The target is the acyl carrier protein MbtL from Mycobacterium sp.

Target sequence: MQTSNSESVSAALTEILRDDMNVDIRRVTRESRLIDDVGLDSVAFAVGMVAIEDRLGVALTEEDLLSCDTVGDLEAAIQAKVPSSPSGQ

Starting antibody Fv, numbered sequentially along each chain: VH: EVQLVQSGAEVKKPGASVKVSCKASGYTFTKYAIHWVRQAPGQGLEWIGGIRPKSGRTKYRRKFQGRVTMTADTSTSTVYMELSSLRSEDTAVYYCTRGPWGLIYDYLDYWGQGTLVTVSS VL: DVQVTQSPSSLSASVGDRVTITCRSSQSTNPKVAKFFLSWYLHKPGKAPQLLIYGASNRASGVPDRFSGSGSGTDFTLTISSLQPEDFATYYCLQALQPPWTFGQGTKVEIK

Co-folded model of the target and the binder:
């Protein structure tokens, strides 16, 4: 259960991008820029944020999002807010 | 402070074109969209379209497609809206307004003073 | 296109009254996120429109706390808890979820 939270966040984010945000993930990397390369708009960001909260229990703020340029930045922002404590709480 | 300053009132004949400018200051011009909204006499607000100054990408309401062109000059922090083939029903106050760029909220937070365009024979 | 209908189209009220204006969109393609794309504006004759509320419920900077917003999905409400003389104006909601962005038809608030 120590889980590689980074791997489970990475997997969940990939699924959210593909399934909830309708991103073609075949050419997406951690270096892909969310707006310029992936092509996310505000609705896609809103859908993604709802999905992240639903699946991972993480509520990102607008300030958190403003600091994200790439997929990797978004993953790191999520990881920073995922509880690292043992489960059950 | 954020300011959007528009060019002055215009009087045009049917069939002419008008080009309205909107000069932005007080913020990073390329990080926000500029939208155009008009209000005809006795009517409500009508969104015309918007432009992202960084890319030049535009989106127009369908009824204006083919008659409206929006451009941005990043060197002067100025957006232009040109409306062609003017008709009397295009008489309105035209506002430029700023929208946040693509995060989880879309809204129009700062507005220009408005430009009256009158179309009459 | 999403149609947005405000109710009422006009009202008369006295200083100190509570005023409620509703905004209904004809449908929502993403009801879970629709509230993030609903905003309210005040418009007085001879002046530019002014943002009051964004994201359905967030007051814009400098907007008095007598203004509040609520709602989700297709139904949204602007409330003025105690009307002041400077609040007579026309109020508009804007949906920015689905292009084209559409304003409600407006609600004119007149002082009795």
């Amino acid at each position: 259960m120590q889980t590689s939270n980074s791997e489970s966040v990475s997997a969940a984010l990939t699924e959210i991008l593909r399934d909830d945000m309708n991103v073609d993930i075949r050419r997406v990397t951690r270096e892909s820029r969310l707006i310029d390369d992936v092509g996310l708009d505000s609705v896609a960001f809103a859908v993604g944020m709802v999905a992240i909260e639903d699946r991972l229990g993480v509520a990102l703020t607008e300030e958190d999002l403003l600091s994200c340029d790439t997929v990797g930045d978004l993953e790191a922002a999520i990881q920073a807010k995922v509880p690292s404590s043992p489960s059950g709480q | 402070e954020v300011q959007l300053v528009q060019s002055g009132a215009e009087v045009k004949k049917p069939g002419a074109s008008v080009k309205v400018s909107c000069k932005a200051s007080g913020y990073t011009f390329t990080k926000y969209a500029i939208h155009w909204v008009r209000q005809a006499p006795g009517q409500g607000l009508e969104w015309i379209g918007g432009i992202r100054p960084k890319s030049g990408r535009t989106k127009y309401r369908r009824k204006f497609q083919g008659r409206v062109t929006m451009t941005a000059d990043t060197s002067t922090s100025t957006v232009y809206m040109e409306l062609s083939s003017l008709r009397s029903e295009d008489t309105a106050v035209y506002y430029c307004t700023r929208g946040p760029w693509g995060l989880i909220y879309d809204y129009l937070d700062y507005w220009g003073q408005g430009t009256l365009v009158t179309v009459s024979s | 296109d999403v149609q947005v209908t405000q109710s009422p189209s006009s009202l008369s009220a006295s200083v100190g009254d509570r005023v409620t204006i509703t905004c209904r969109s004809s449908q929502s393609t993403n009801p879970k996120v629709a509230k993030f794309f609903l905003s309210w504006y005040l418009h007085k004759p001879g002046k530019a429109p002014q943002l009051l509320i964004y994201g359905a419920s967030n007051r814009a900077s400098g907007v008095p706390d007598r203004f509040s917003g609520s709602g989700s999905g297709t139904d949204f409400t602007l409330t003025i808890s105690s009307l002041q003389p400077e609040d007579f104006a026309t109020y508009y909601c804007l949906q920015a979820l689905q292009p084209p962005w559409t304003f409600g038809q407006g609600t004119k608030v007149e002082i009795k």

Nothing here is measured: all structures and effects on binding are a model's predictions.

Heavy-chain Gly102Arg/light-chain Phe37Leu is predicted to be unfavorable for binding relative to the starting design, which remains the reference. Heavy-chain Gly102, in CDR-H3, only grazes target Asp41, Ser42 and Phe45, while light-chain Phe37, in CDR-L1, rests against the target's helical Ser42, Val43 and Ala46. The candidate cannot be placed reliably on the target, so its contacts are unknown, and either edit could be responsible.

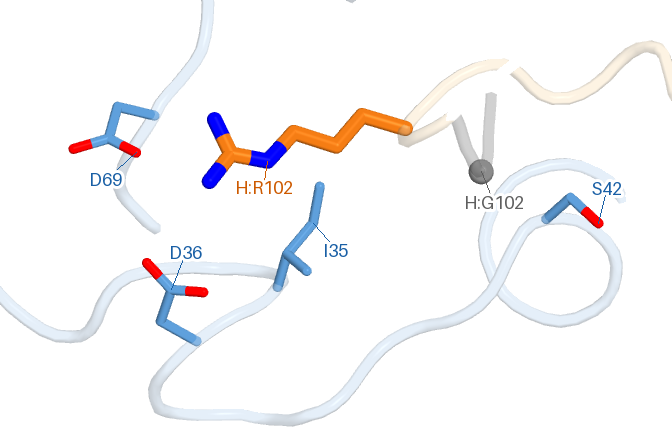
Heavy-chain Gly102Arg overlaid on the reference pose, with the old residue gray, the new side chain orange and target Ile35, Asp36, Ser42 and Asp69 blue. Throughout, dashed lines are the polar contacts of just the one model drawn; the discussion ignores those that don't recur across predictions.

The light-chain Phe37Tyr candidate is expected to lose a great deal of affinity for the target. Tyrosine adds only a hydroxyl to the ring lying against target Ser42, Val43 and Ala46, yet no dependable binding arrangement emerges. There may be little room for a polar tip here. The reference keeps phenylalanine.

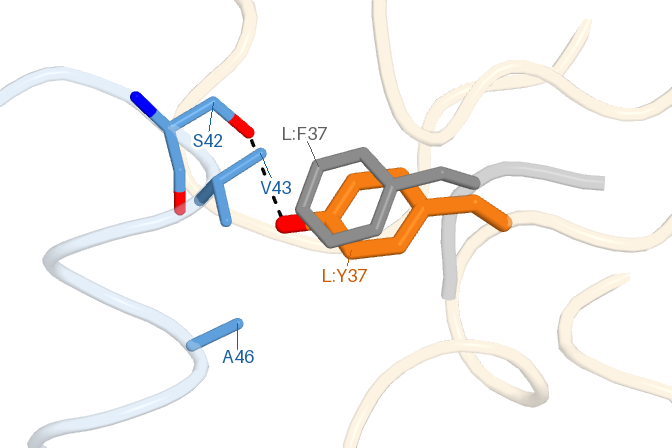
Light-chain Phe37Tyr beside target Ser42, Val43 and Ala46.

The short version for heavy-chain Ala33Ile/Leu103Arg: better predicted binding. Heavy-chain position 33, in CDR-H1, makes no lasting target contact with either side chain. In CDR-H3, Leu103 lies against target Glu62 and Leu66, and the arginine retains the Leu66 contact, while light-chain Phe36 now meets target Ala46. Arginine's long aliphatic stem can stand in for some of leucine's packing, but the gain cannot be assigned to either edit alone. Both enter the new reference.

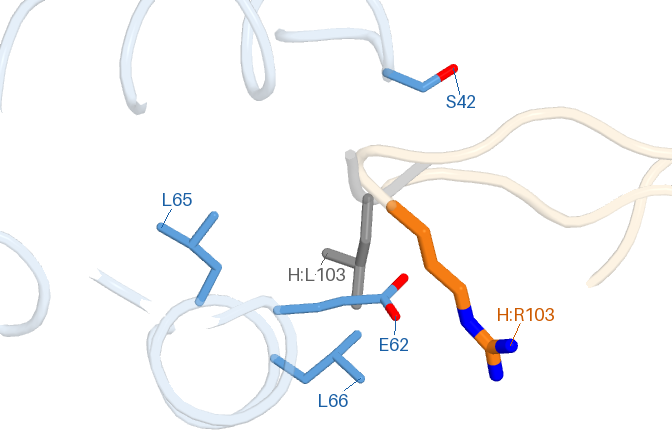
Heavy-chain Leu103Arg with target Ser42, Glu62, Leu65 and Leu66.

On a quick pass, heavy-chain Ile104Asn/light-chain Phe37Arg seems to hurt modelled binding badly. Heavy-chain Ile104, in CDR-H3, sits among target Phe45, Ala46, Met49 and Glu62, and light-chain Phe37 covers neighboring target Ser42 and Val43 as well as Ala46. The candidate's placement is too uncertain to read. Putting an amide and a charge against this largely nonpolar surface is plausibly costly, though their effects cannot be separated. Neither edit is kept.

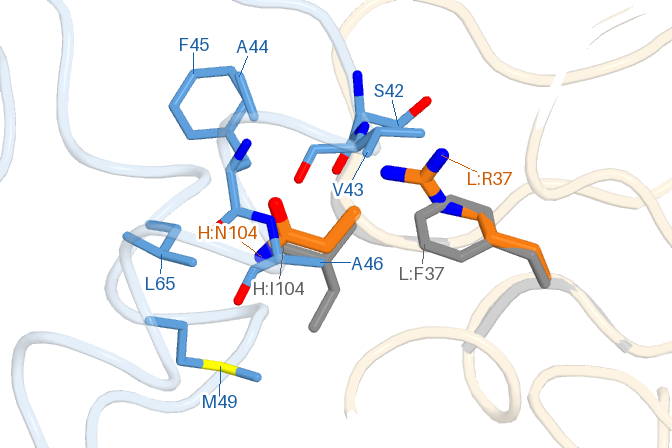
Heavy-chain Ile104Asn/light-chain Phe37Arg overlaid on the reference pose, near target Ser42, Val43, Phe45, Ala46 and Met49.

The heavy-chain Arg57Lys candidate probably binds the target better, according to the prediction. This CDR-H2 edit keeps the positive charge while exchanging a broad guanidinium group for a smaller amine. Neither residue consistently touches the target, so the contacts do not explain the gain. The lysine is carried into the reference.

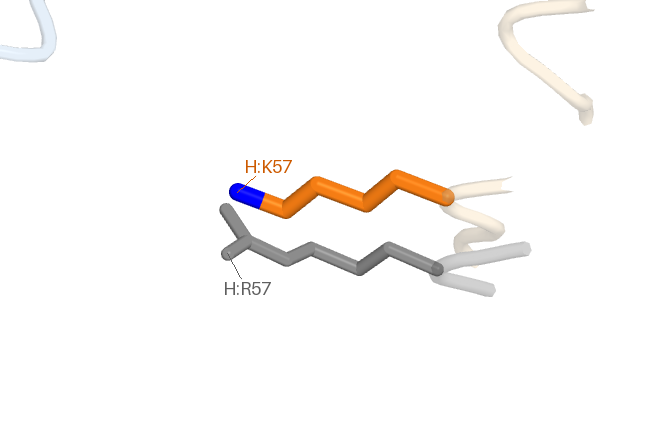
Heavy-chain Arg57Lys, with no target residue near enough to be drawn.

Heavy-chain Arg103Phe/light-chain Phe37Leu is computed to be strongly unfavorable for binding. In the current reference, heavy-chain Arg103 lies along target Phe45, Leu65 and Leu66 and hydrogen-bonds to the backbone of target Leu65 and Cys68. Phenylalanine touches target Glu62 and Leu66 and bonds through its own backbone to target Ser42, but its ring cannot replace arginine's hydrogen bonds. The smaller light-chain Leu37 reaches only target Val43.

Other contacts shift too: heavy-chain Lys54 gains a salt bridge to target Asp36, for example, while light-chain Phe36 leaves target Met49 and light-chain Leu97 leaves target Val43. Both edits may contribute to the loss, and the reference stands.

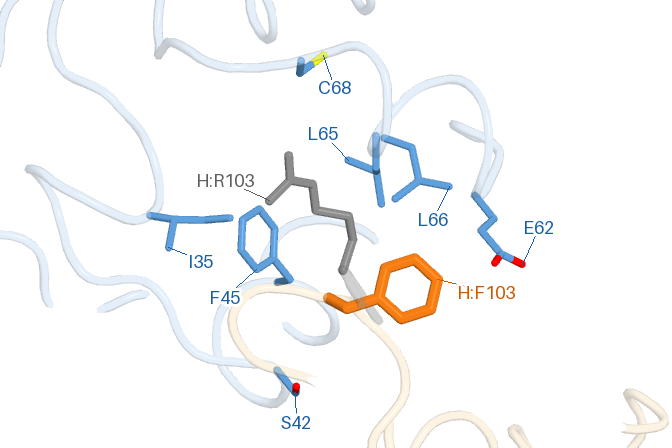
Heavy-chain Arg103Phe among target Ser42, Phe45, Glu62, Leu65, Leu66 and Cys68.

The heavy-chain Trp101Phe/Arg103Ala candidate is predicted to lose much of the reference's affinity. In CDR-H3, Phe101 still touches target Ile35, as the tryptophan does. Heavy-chain Ala103 makes a backbone hydrogen bond to target Ser42 but gives up arginine's packing and its bonds to target Leu65 and Cys68, and heavy-chain Ile104 parts from target Glu62. The contacts point toward the missing arginine, although the pair does not isolate it. Both edits are dropped.

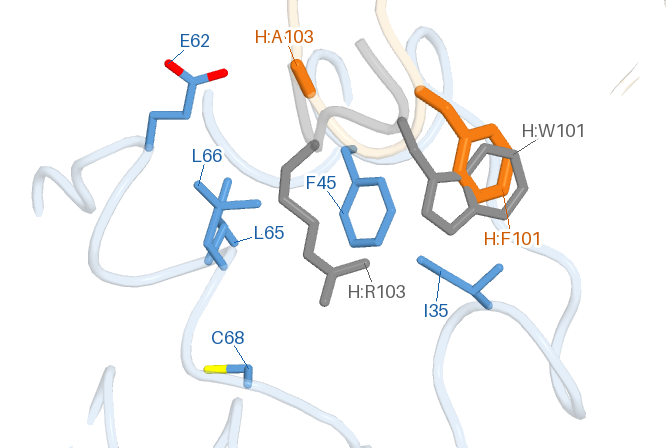
Heavy-chain Trp101Phe/Arg103Ala with target Ile35, Phe45, Glu62, Leu65, Leu66 and Cys68.

In short, the prediction for heavy-chain Arg103Met is likely worse binding. Methionine preserves the packing against target Phe45, Leu65 and Leu66, touches target Glu62 and bonds through its backbone to target Ser42. However, its side chain cannot donate hydrogen bonds to the backbone of target Leu65 and Cys68. This single edit suggests that arginine's polar head matters beyond its long stem. Arginine stays.

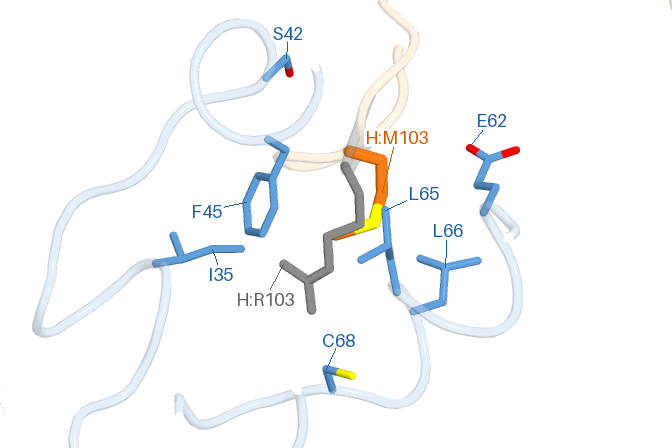
Heavy-chain Arg103Met among target Ser42, Phe45, Glu62, Leu65, Leu66 and Cys68.

At a glance, light-chain Phe36Leu seems to hurt predicted binding. This CDR-L1 ring spans target Ala46, Met49 and Val50 on a helix face, whereas leucine merely brushes the first two. Heavy-chain Arg103 picks up a salt bridge with target Glu62, which apparently does not repay the lost nonpolar coverage. The reference is unchanged.

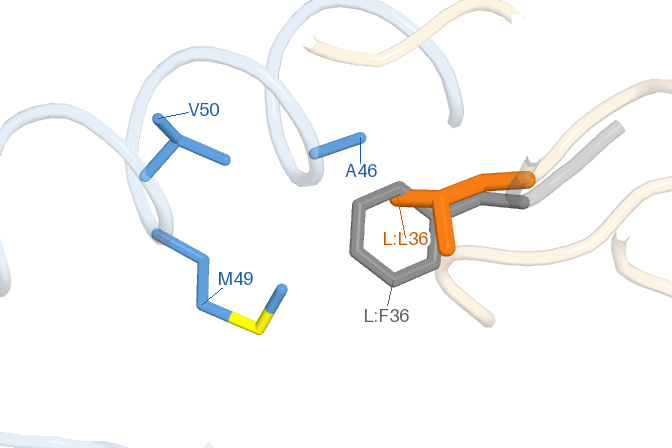
Light-chain Phe36Leu facing target Ala46, Met49 and Val50.

The heavy-chain Tyr105Asn/light-chain Leu97Ile candidate probably binds the target worse, as modelled. Heavy-chain Tyr105, in CDR-H3, leans on target Glu62, and light-chain Leu97, in CDR-L3, on target Val43. The shorter asparagine and the differently branched isoleucine scarcely reach those partners. Looser packing at either site could account for the result, and neither edit is retained.

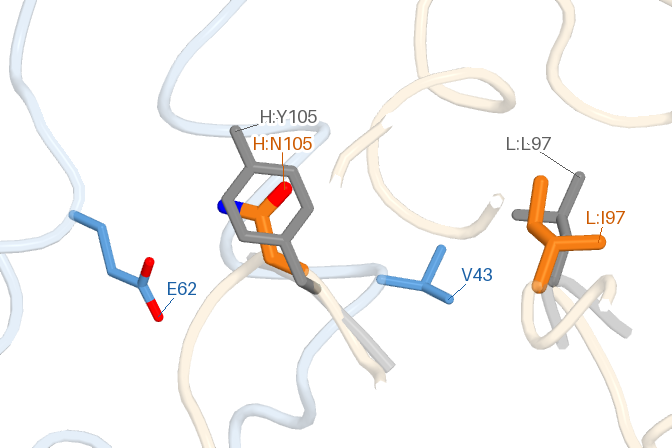
Heavy-chain Tyr105Asn/light-chain Leu97Ile with target Val43 and Glu62.

Light-chain Leu97Phe is predicted to be unfavorable for binding. Both side chains rest on target Val43, so the contacts offer no clear explanation. A rigid, bulkier ring may simply fit this spot less well than leucine, which remains in the reference.

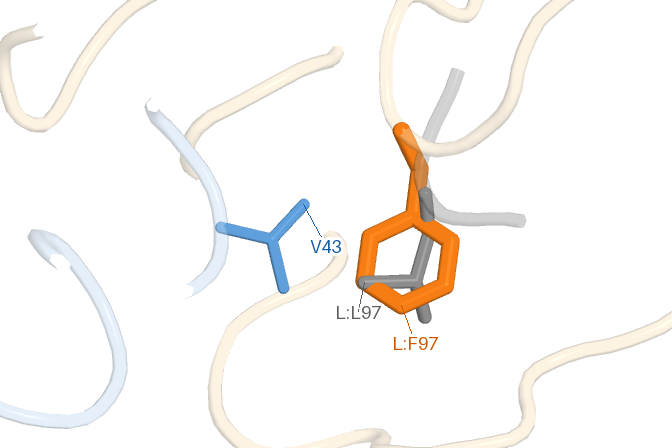
Light-chain Leu97Phe next to target Val43.

The light-chain Phe37Tyr candidate, now built on the updated reference, is expected to lose affinity sharply. Tyrosine hydrogen-bonds to the backbone of target Ser42, but phenylalanine's packing against target Ser42, Val43 and Ala46 is gone. Heavy-chain Asp106 also loses its hydrogen bond to target Ser42, while heavy-chain Ile104 gains contact with target Leu65. The new bond seems to be worth less than what it displaces, and the edit is discarded.

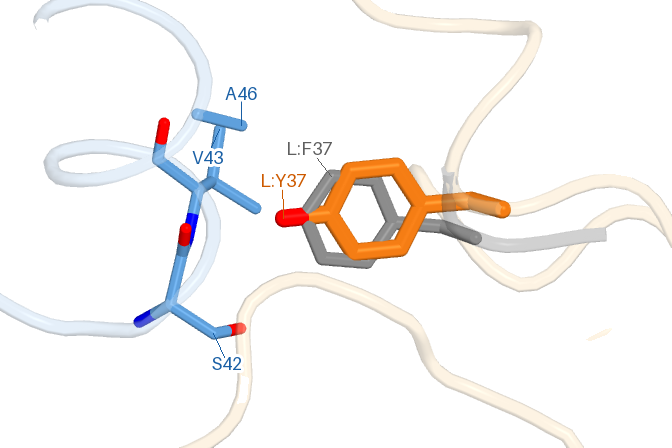
Light-chain Phe37Tyr with target Ser42, Val43 and Ala46.

The short version for heavy-chain Gly99Leu: likely better binding, by the model's prediction. Neither residue at this CDR-H3 position holds a contact with the target, but farther along the loop, heavy-chain Arg103 and Ile104 gain backbone hydrogen bonds to target Glu62. Replacing a flexible glycine may settle the loop into a shape that presents its backbone to that glutamate. This candidate becomes the reference.

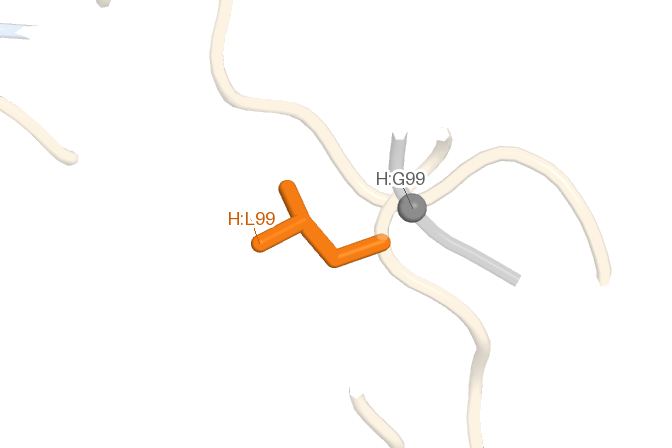
Heavy-chain Gly99Leu, with no target residue within drawing range.

On a quick pass, light-chain Lys32Asn seems neutral for predicted binding. Light-chain Lys32, in CDR-L1, lies against target Val50 and forms a salt bridge with target Asp54, whereas asparagine only skims the valine. The bridge apparently adds little, perhaps because water competes well for both charges. With no gain, the reference keeps lysine.

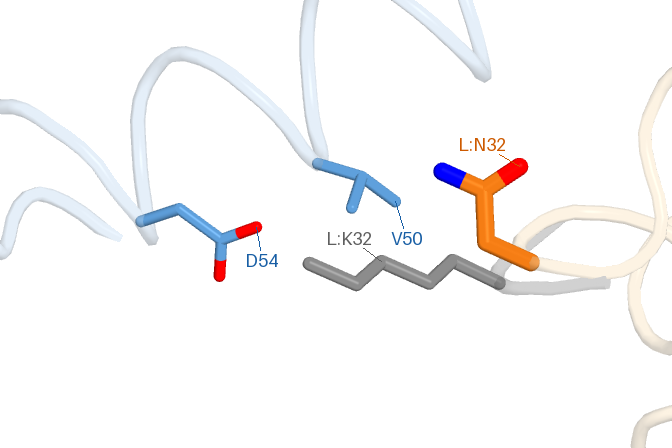
Light-chain Lys32Asn near target Val50 and Asp54.

Made on the reference carrying heavy-chain Leu99, the light-chain Phe37Tyr candidate probably binds the target worse, as computed. Here the ring keeps its packing against target Ser42, Val43 and Ala46 and adds hydrogen bonds to the backbone of the first two. Meanwhile, heavy-chain Arg103 loses its backbone bond to target Ser42. Even with packing preserved, the hydroxyl may be costly to bury or may disturb neighboring bonds. Phenylalanine stays.

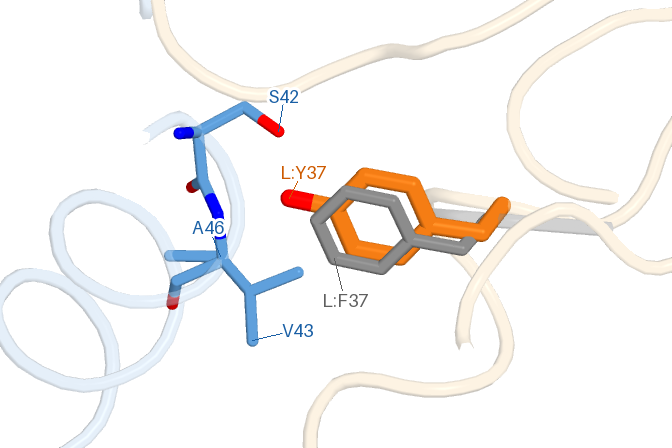
Light-chain Phe37Tyr alongside target Ser42, Val43 and Ala46.

Heavy-chain Gly102His is predicted to be neutral for binding. In the reference, this glycine makes only glancing contact with target Glu62 and Leu66, while histidine both rests against that glutamate and hydrogen-bonds to it. The added contact may be offset by the cost of desolvating the ring or adjusting the loop. The edit is not carried forward.

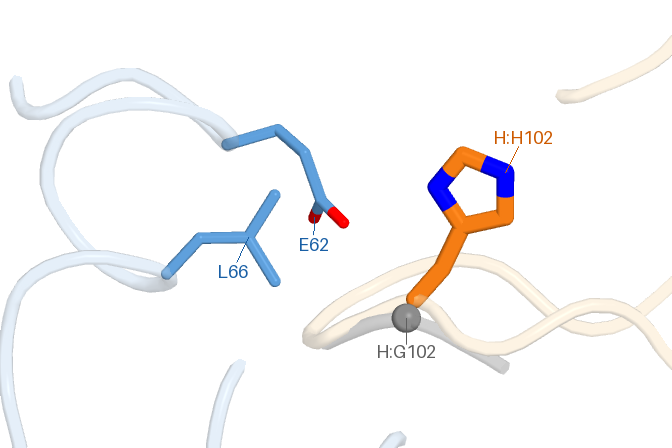
Heavy-chain Gly102His beside target Glu62 and Leu66.

The best design overall carries heavy-chain Ala33Ile/Arg57Lys/Gly99Leu/Leu103Arg and an unchanged light chain. It is predicted to bind far better than the starting design, with moderate confidence in the modelled interface.

Its sequence: VH: EVQLVQSGAEVKKPGASVKVSCKASGYTFTKYIIHWVRQAPGQGLEWIGGIRPKSGKTKYRRKFQGRVTMTADTSTSTVYMELSSLRSEDTAVYYCTRLPWGRIYDYLDYWGQGTLVTVSS VL: DVQVTQSPSSLSASVGDRVTITCRSSQSTNPKVAKFFLSWYLHKPGKAPQLLIYGASNRASGVPDRFSGSGSGTDFTLTISSLQPEDFATYYCLQALQPPWTFGQGTKVEIK

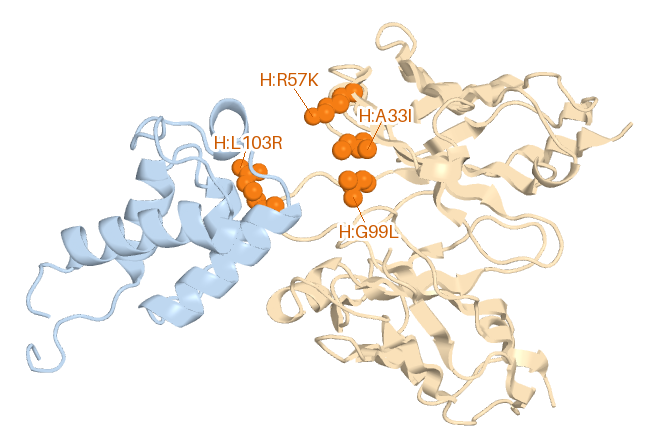
The final complex, with the target pale blue, the binder pale orange and the side chains of heavy-chain Ala33Ile/Arg57Lys/Gly99Leu/Leu103Arg as orange spheres.

Against MbtL, the predictions favor close nonpolar coverage of the helical surface, supported by hydrogen bonds from CDR-H3. At heavy-chain 103 they favor arginine, which combines packing on target Phe45, Leu65 and Leu66 with a bond to the target backbone. Heavy-chain Ile104 supplies a nonpolar side chain for target Phe45, Ala46 and Met49, and heavy-chain Tyr105 a ring for target Glu62, though neither is edited alone. Heavy-chain Asp106 bonds to target Ser42, and the loop's backbone engages both that serine and target Glu62.

On the light chain, the predictions favor phenylalanine at 37 over target Ser42, Val43 and Ala46, phenylalanine at 36 against target Met49, and leucine at 97 against target Val43. Light-chain Val33 adds cover for target Ala46 and Val47. Residues without steady target contact also count: heavy-chain Lys57 and Leu99 each improve predicted binding, the latter perhaps by shaping the loop.

The predictions argue against a hydroxyl at light-chain 37, a smaller side chain at light-chain 36, a ring at light-chain 97 and the removal of arginine's polar head at heavy-chain 103. They also caution against valuing a salt bridge or hydrogen bond for its own sake, especially when it comes at the expense of existing packing or of the bonds around target Ser42.